A surface that mixes small, greasy and polar side chains poses a chemical problem: a binder must cover the nonpolar patches without stranding charges or backbone groups. Here that surface belonged to a bacterial DUF2922 domain-containing protein, and the binder was an antibody Fv, numbered sequentially along each chain.

Target: MATTQTLQMSFINQAGTRTTISLDNPKDTLTEAEVVAAMDQIIAKNIFNTSGGDLVAKHSAQIIDRTVNVVFEQ

Starting Fv: VH: QITLKESGPTLVKPTQTLTLTCTFSGFSINDPDVDESWIRQPPGKALEWLASIDSDDKEYNNPSLKSRLTVTKDTSKNQVVLTMTNMDPVDTATYYCARVALLSRDTMTILIWGQGTLVTVSS VL: DIQMTQSPSSLSTSVGDRVTITCRASQDISNKLAWYQQKPGKAPKLLIYAASSLLSGVASRFSGSGSGTDFTFTISSLQPEDVATYFCQQHINGIITFGQGTKLEIK

Folding the sequences together gives this model.
Amino acid sequence: MATTQTLQMSFINQAGTRTTISLDNPKDTLTEAEVVAAMDQIIAKNIFNTSGGDLVAKHSAQIIDRTVNVVFEQ
Amino acid sequence: QITLKESGPTLVKPTQTLTLTCTFSGFSINDPDVDESWIRQPPGKALEWLASIDSDDKEYNNPSLKSRLTVTKDTSKNQVVLTMTNMDPVDTATYYCARVALLSRDTMTILIWGQGTLVTVSS
Amino acid sequence: DIQMTQSPSSLSTSVGDRVTITCRASQDISNKLAWYQQKPGKAPKLLIYAASSLLSGVASRFSGSGSGTDFTFTISSLQPEDVATYFCQQHINGIITFGQGTKLEIK
Repeated sequence: MATTQTLQMSFINQAGTRTTISLDNPKDTLTEAEVVAAMDQIIAKNIFNTSGGDLVAKHSAQIIDRTVNVVFEQ
Repeated sequence: QITLKESGPTLVKPTQTLTLTCTFSGFSINDPDVDESWIRQPPGKALEWLASIDSDDKEYNNPSLKSRLTVTKDTSKNQVVLTMTNMDPVDTATYYCARVALLSRDTMTILIWGQGTLVTVSS
Repeated sequence: DIQMTQSPSSLSTSVGDRVTITCRASQDISNKLAWYQQKPGKAPKLLIYAASSLLSGVASRFSGSGSGTDFTFTISSLQPEDVATYFCQQHINGIITFGQGTKLEIK
């Protein structure tokens, strides 16, 4: 049984479309405040190219847990 | 550069049909989770929403104007078209196209406005 | 139809003053309210969405509050460049309604 985590941070760009930035294996102690602060920095630094222009708003963030239970392998 | 630009006639006679085109540059009208909208503003007066078309081509119309309005997309030209029938001098206004974006999980908000085009309805 | 009643219709005040504009919805709209600034001859510009969320690049002197039917827009310290007309706007079930606007001037 293996579990992996991904942090997904979604933003809105100048075109009004969603851009998602993912980080694998975020630290276990990650807080909402730290995620929001990171998202604010990503917007302020404006270092990501998107097809819809600069990021203008935070949309959402989530941590996705994925667990694989292998029931058969040959 | 991301822009919306309205084009069409600036003078229309009463009873004529107005057709305005909004051309999208730098982004696609096929984008998910957005609506394309038309809003007008009579000189010195409040903004009035006219109609929207969503990413599934569903139309939403201002109930007070519903029978006069049609909004269509031409995805091959990256354009949205407004048709408004039976124009009257009271319809003189600046007409804006705009994009409504999903800025949170459940909040749609007008994010991008065109520059607007003044349409005068006069005999 | 949801009606948006905005108050006051005009306001004249001094640089540095706190400005407060209110918007009342005819029925509960949760937090689905936005505030726009419009300068003469220009298209409106979004300042605040979801009642209180500030769009990136908008000055921190602008703020919004409220939920349900009563909403407030505040400029904490009026600047000369803030002379404009301000509109509230709701969006529910594909229907958009604007307040009638508040014209803000400097004495």

All structures and binding outcomes were computational estimates, and none was measured.

## Variant 1

The replacements were heavy-chain aspartate 31 to asparagine, leucine 103 to histidine and leucine 111 to serine, plus light-chain tyrosine 49 to tryptophan. On the target, the originals respectively met Thr17, met Ile12, grazed the stretch around Gln14 and rested against Ala57.

The predicted effect was strongly negative, so the starting Fv remained the working design. No reliable pose emerged to explain why.

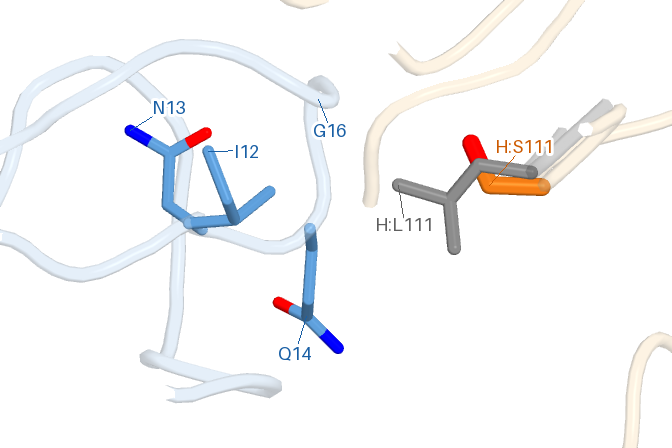
Heavy-chain leucine 111 to serine, overlaid on the earlier pose near target Ile12, Asn13, Gln14 and Gly16, with the old side chain gray, the new orange and the target blue. The close-ups each come from a single predicted structure, whose polar contacts are dashed; the text follows the consensus of the predictions, so the two can differ.

## Variant 2

Heavy-chain leucine 102 to tyrosine came with arginine 105 to proline. The leucine had brushed target Ile12, Arg18 and His59, while the arginine hydrogen-bonded to target Gln62.

This pair outperformed the start in silico and became the working design. Tyr102 stayed peripheral, while Pro105 settled against target His59 and Ser60. Proline may also have stiffened the loop, though neither replacement was tested alone.

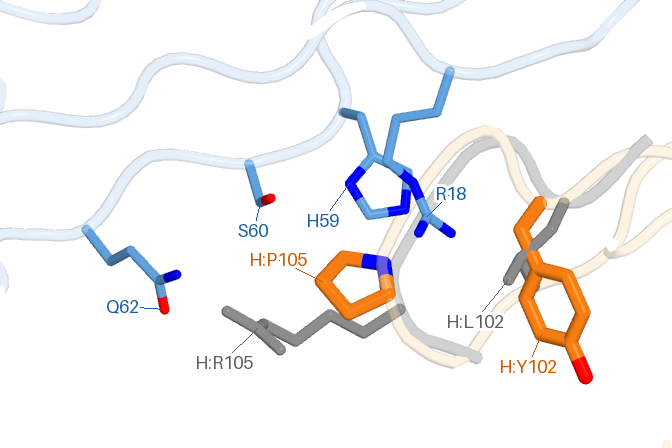
Heavy-chain arginine 105 to proline and leucine 102 to tyrosine, with target Arg18, His59, Ser60 and Gln62.

## Variant 3

Heavy-chain tyrosine 102 to glutamate replaced the ring skimming target Ile12, Arg18 and His59.

The variant was predicted to bind more tightly and was kept. Glu102 formed a salt bridge with target Arg18 and a hydrogen bond to His59, while heavy-chain Asp33 lost its own bridge to that arginine. One carboxylate serving both partners probably outweighed the loss.

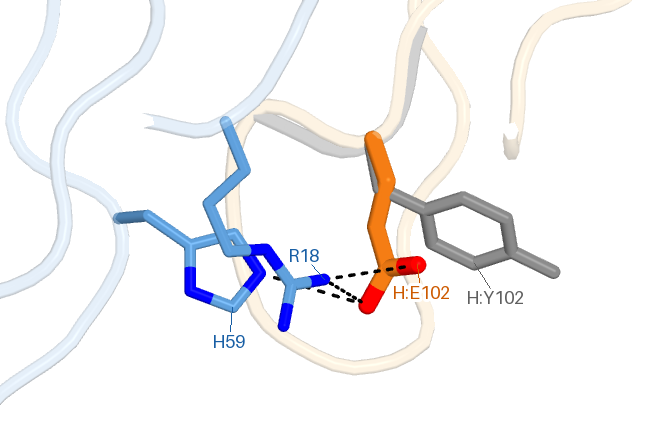
Heavy-chain tyrosine 102 to glutamate, with target Arg18 and His59.

## Variant 4

This combined heavy-chain proline 32 to lysine, leucine 103 to methionine and serine 104 to alanine with light-chain glycine 94 to asparagine. The leucine had lain against target Ile12, the proline and serine had grazed target Thr17 and His59 respectively, and the glycine had no lasting contact.

The set was predicted to be helpful, and all four were carried forward. Met103 still covered Ile12, Ala104 still grazed His59, and Lys32 and Asn94 had no consistent partner. Flexible methionine may have fitted better, but the contacts did not explain the gain.

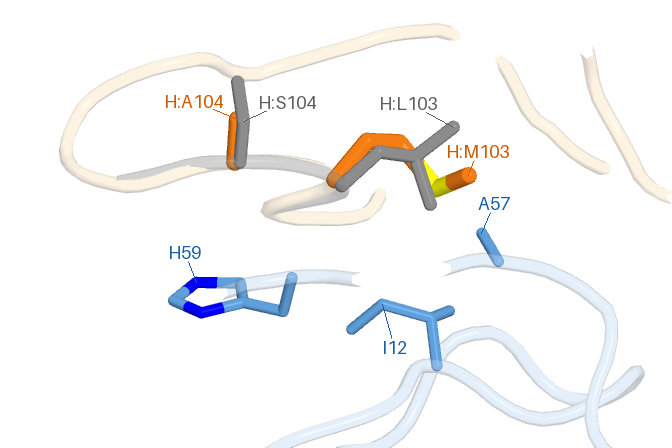
Heavy-chain leucine 103 to methionine and serine 104 to alanine, with target Ile12, Ala57 and His59.

## Variant 5

Heavy-chain alanine 101, glutamate 102 and proline 105 all went to aspartate, alongside light-chain tyrosine 49 to isoleucine. The heavy-chain trio had engaged target Gly16, Arg18, His59 and Ser60; the tyrosine met target Ala57 and hydrogen-bonded to the Lys58 backbone.

The variant underperformed badly in silico and could not be placed with confidence. Clustered carboxylates may have been costly to strip of water.

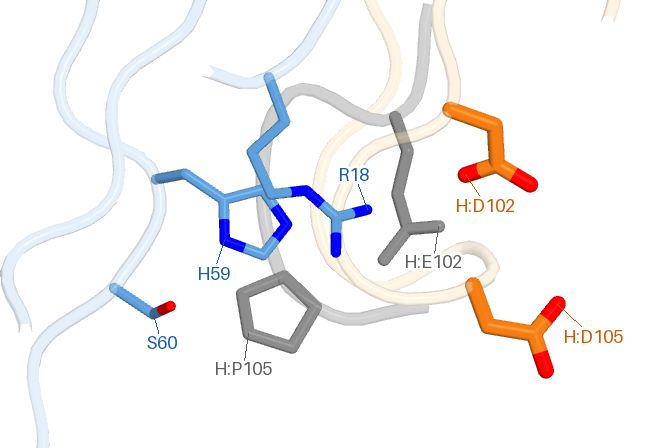
Heavy-chain proline 105 and glutamate 102 to aspartate, overlaid on the earlier pose near target Arg18, His59 and Ser60.

## Variant 6

Heavy-chain methionine 103 to glutamate changed only the side chain covering target Ile12.

It was predicted to be very harmful. No dependable pose resulted, but a charge would plausibly be a poor neighbour for isoleucine's hydrocarbon.

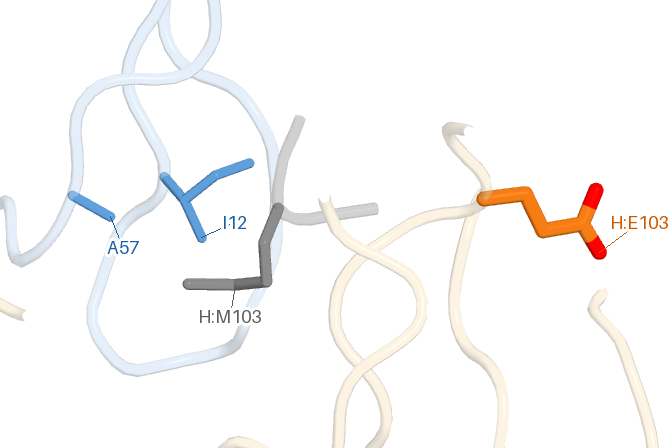
Heavy-chain methionine 103 to glutamate, overlaid on the earlier pose near target Ile12 and Ala57.

## Variant 7

Heavy-chain aspartate 33 to asparagine accompanied leucine 111 to arginine. The originals had lightly touched target Arg18 and the stretch around Gln14, respectively.

The predicted effect was negative. Arg111 lay against Gln14 and bonded to its backbone, but Asn33 had no steady partner and heavy-chain Glu102 lost its bond to target His59. The longer arginine may have shifted the loop.

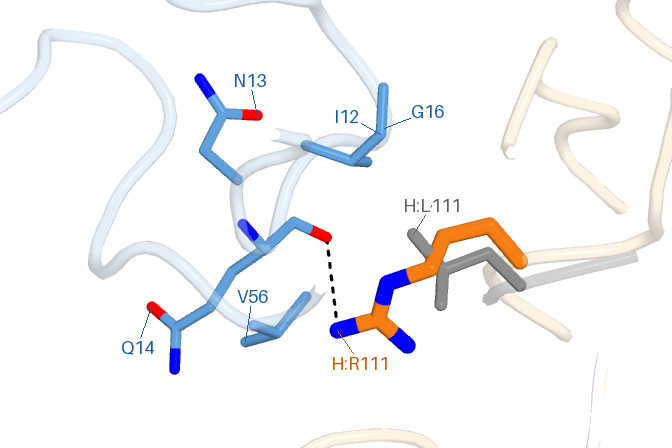
Heavy-chain leucine 111 to arginine, with target Ile12, Gln14, Gly16 and Val56.

## Variant 8

Heavy-chain aspartate 31 to leucine and alanine 104 to glutamate joined light-chain tyrosine 49 to tryptophan and serine 56 to arginine. The heavy-chain pair had bordered target Thr17 and His59, the tyrosine met target Ala57 and Lys58, and the serine shared a backbone hydrogen bond with target Val56.

Much weaker binding was predicted, without a trustworthy pose. The bulkier light-chain residues may have crowded the target strand.

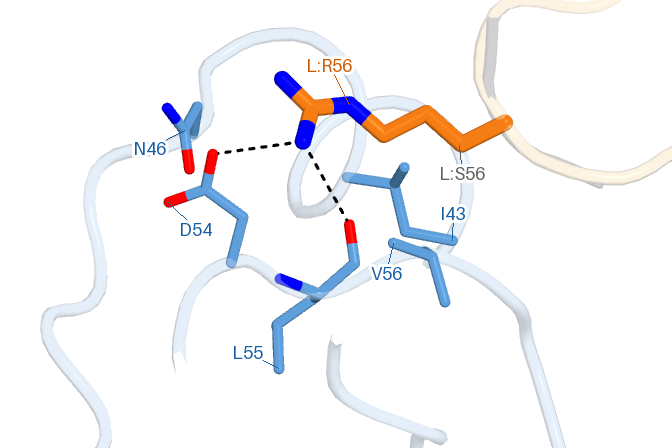
Light-chain serine 56 to arginine, with target Ile43, Asp54 and Val56.

## Variant 9

The heavy-chain replacements were glutamate 102 to histidine, methionine 103 to valine, proline 105 to glutamine and leucine 111 to tyrosine. The first three originals had held target Arg18, His59, Ile12 and Ser60, while the leucine sat loosely near target Gln14.

This variant greatly underperformed the working design in silico. Tyr111 bonded to the Gln14 backbone and heavy-chain Asp33 regained Arg18, but positions 102, 103 and 105 kept faint contacts at most. Those losses probably dominated.

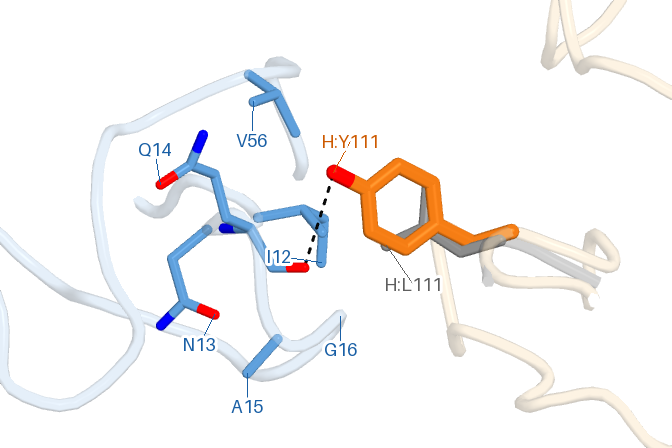
Heavy-chain leucine 111 to tyrosine, with target Gln14, Gly16 and Val56.

## Variant 10

Heavy-chain methionine 103 to histidine put a polar ring in place of the side chain against target Ile12.

The predicted effect was sharply negative. His103 left Ile12 and only skimmed target Arg18 and His59, while heavy-chain Glu102 lost its His59 bond. Together with the glutamate result, this suggested a need for nonpolar character here.

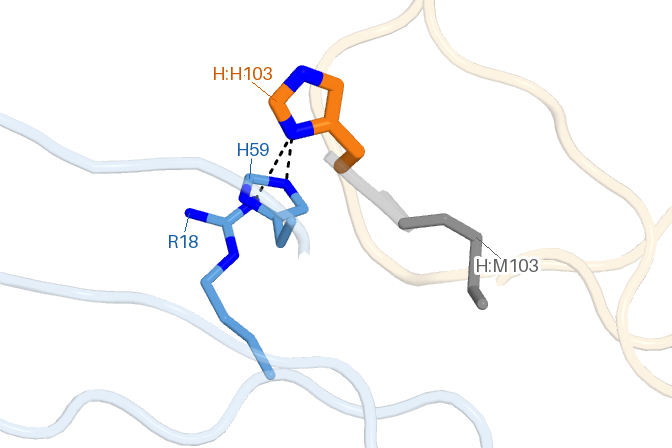
Heavy-chain methionine 103 to histidine near target Arg18 and His59, with the old binder overlaid on the new pose.

## Variant 11

Heavy-chain glutamate 102 to threonine, methionine 103 to tyrosine and leucine 111 to histidine came with light-chain serine 56 to isoleucine. Their main target neighbours had been Arg18, Ile12, the Gln14 stretch and Val56, respectively.

The combination was predicted to bind far more weakly. Tyr103 retained Ile12, His111 bonded to the target backbone, and Ile56 reached target Ile43. However, the Arg18 salt bridge reverted to heavy-chain Asp33, and contacts with target Ser60 and Ala15 were lost, suggesting that local gains disturbed the wider fit.

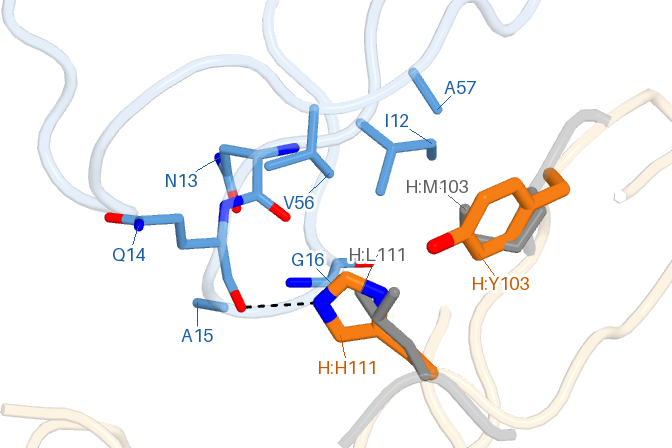
Heavy-chain leucine 111 to histidine and methionine 103 to tyrosine, with target Ile12, Gln14, Gly16 and Ala57.

## Variant 12

This took heavy-chain aspartate 31 to threonine, aspartate 33 to tyrosine, arginine 99 to leucine and alanine 104 to asparagine. The arginine had hydrogen-bonded to the target Ala15 backbone; the others bordered target Thr17, Arg18 and His59.

The set was predicted to be highly harmful, and its pose was uncertain. Leucine's side chain could not supply that hydrogen bond, one possible cause among several.

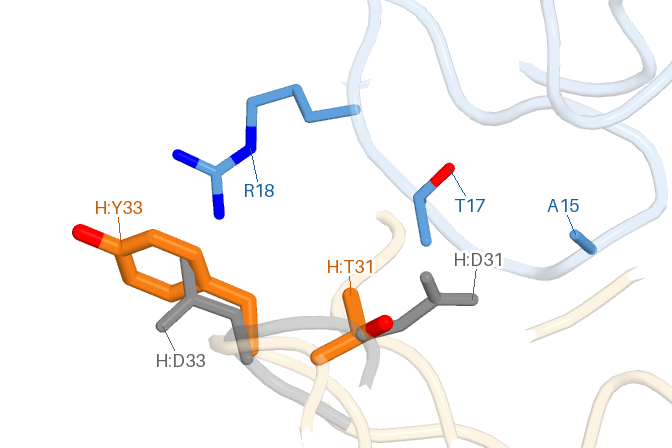
Heavy-chain aspartate 33 to tyrosine and aspartate 31 to threonine, overlaid on the earlier pose near target Ala15, Thr17 and Arg18.

## Variant 13

Heavy-chain arginine 99 to tyrosine and glutamate 102 to histidine altered the partners of target Ala15, Arg18 and His59.

In silico, the pair underperformed by a wide margin. No convincing pose was found, perhaps because both polar anchors went at once.

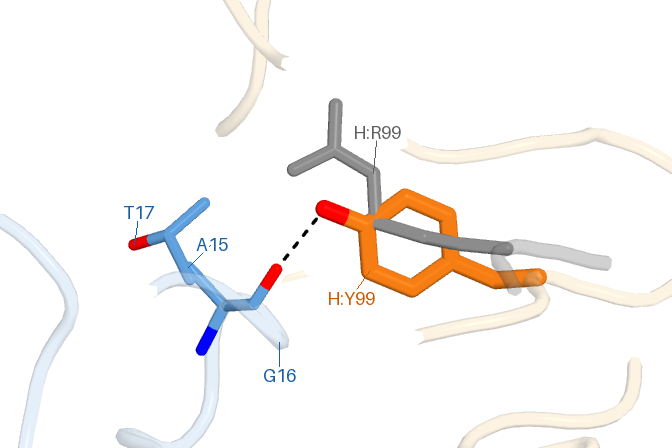
Heavy-chain arginine 99 to tyrosine, with target Ala15, Gly16 and Thr17.

## Variant 14

Heavy-chain arginine 99 to glycine removed the side chain bonded to the target Ala15 backbone.

Predicted binding was far weaker. Gly99 made no lasting contact, although heavy-chain Val34 now met target Gly16. The arginine therefore seemed important in itself, through its hydrogen bond or by supporting the loop.

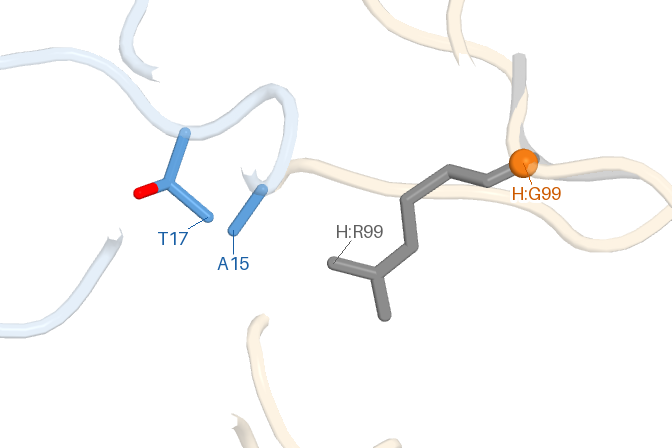
Heavy-chain arginine 99 to glycine, with target Ala15 and Thr17.

## Variant 15

Heavy-chain aspartate 31 to glutamate and alanine 101 to valine joined light-chain leucine 55 to tryptophan and serine 56 to alanine. The heavy-chain residues had touched target Thr17 and Gly16, and both light-chain residues met target Val56.

The predicted effect was large and negative. Glu31 and Val101 kept their partners, and Trp55 reached target Ala57 as light-chain Tyr49 lost it. The backbone bond to Val56 disappeared, as did heavy-chain Glu102's bond to target His59. Added bulk may have pried the surfaces apart.

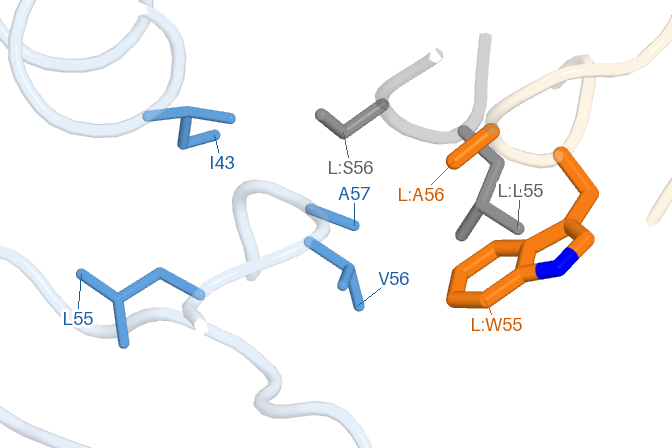
Light-chain leucine 55 to tryptophan and serine 56 to alanine, with target Ile43, Val56 and Ala57.

## What the predictions favored

Variant 4 was best overall, far outperforming the start in silico, with a moderately confident modelled interface. It carried heavy-chain Lys32, Glu102, Met103, Ala104 and Pro105, plus light-chain Asn94.

Final Fv: VH: QITLKESGPTLVKPTQTLTLTCTFSGFSINDKDVDESWIRQPPGKALEWLASIDSDDKEYNNPSLKSRLTVTKDTSKNQVVLTMTNMDPVDTATYYCARVAEMAPDTMTILIWGQGTLVTVSS VL: DIQMTQSPSSLSTSVGDRVTITCRASQDISNKLAWYQQKPGKAPKLLIYAASSLLSGVASRFSGSGSGTDFTFTISSLQPEDVATYFCQQHINNIITFGQGTKLEIK

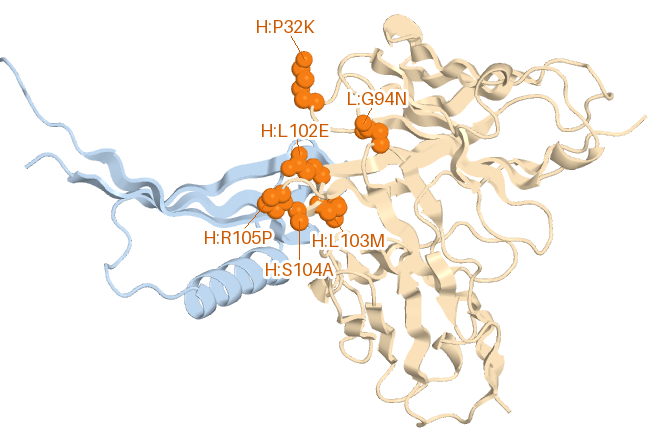
The final complex, with the target pale blue, the binder pale orange and side chains differing from the start as orange spheres.

The clearest preferences were for heavy-chain arginine at 99 facing the target Ala15 backbone, glutamate at 102 pairing with target Arg18 and His59, and a flexible nonpolar residue at 103 covering target Ile12. Grouped replacements gave weaker support for heavy-chain Ala101 against target Gly16, Pro105 against His59 and Ser60, and light-chain Tyr49, Leu55 and Ser56 along target Val56 to Lys58.

The predictions disfavored removing heavy-chain Arg99, putting polar residues at 103 and, less certainly, enlarging the light-chain contact residues. New backbone hydrogen bonds from heavy-chain position 111 never made up for the losses that accompanied them.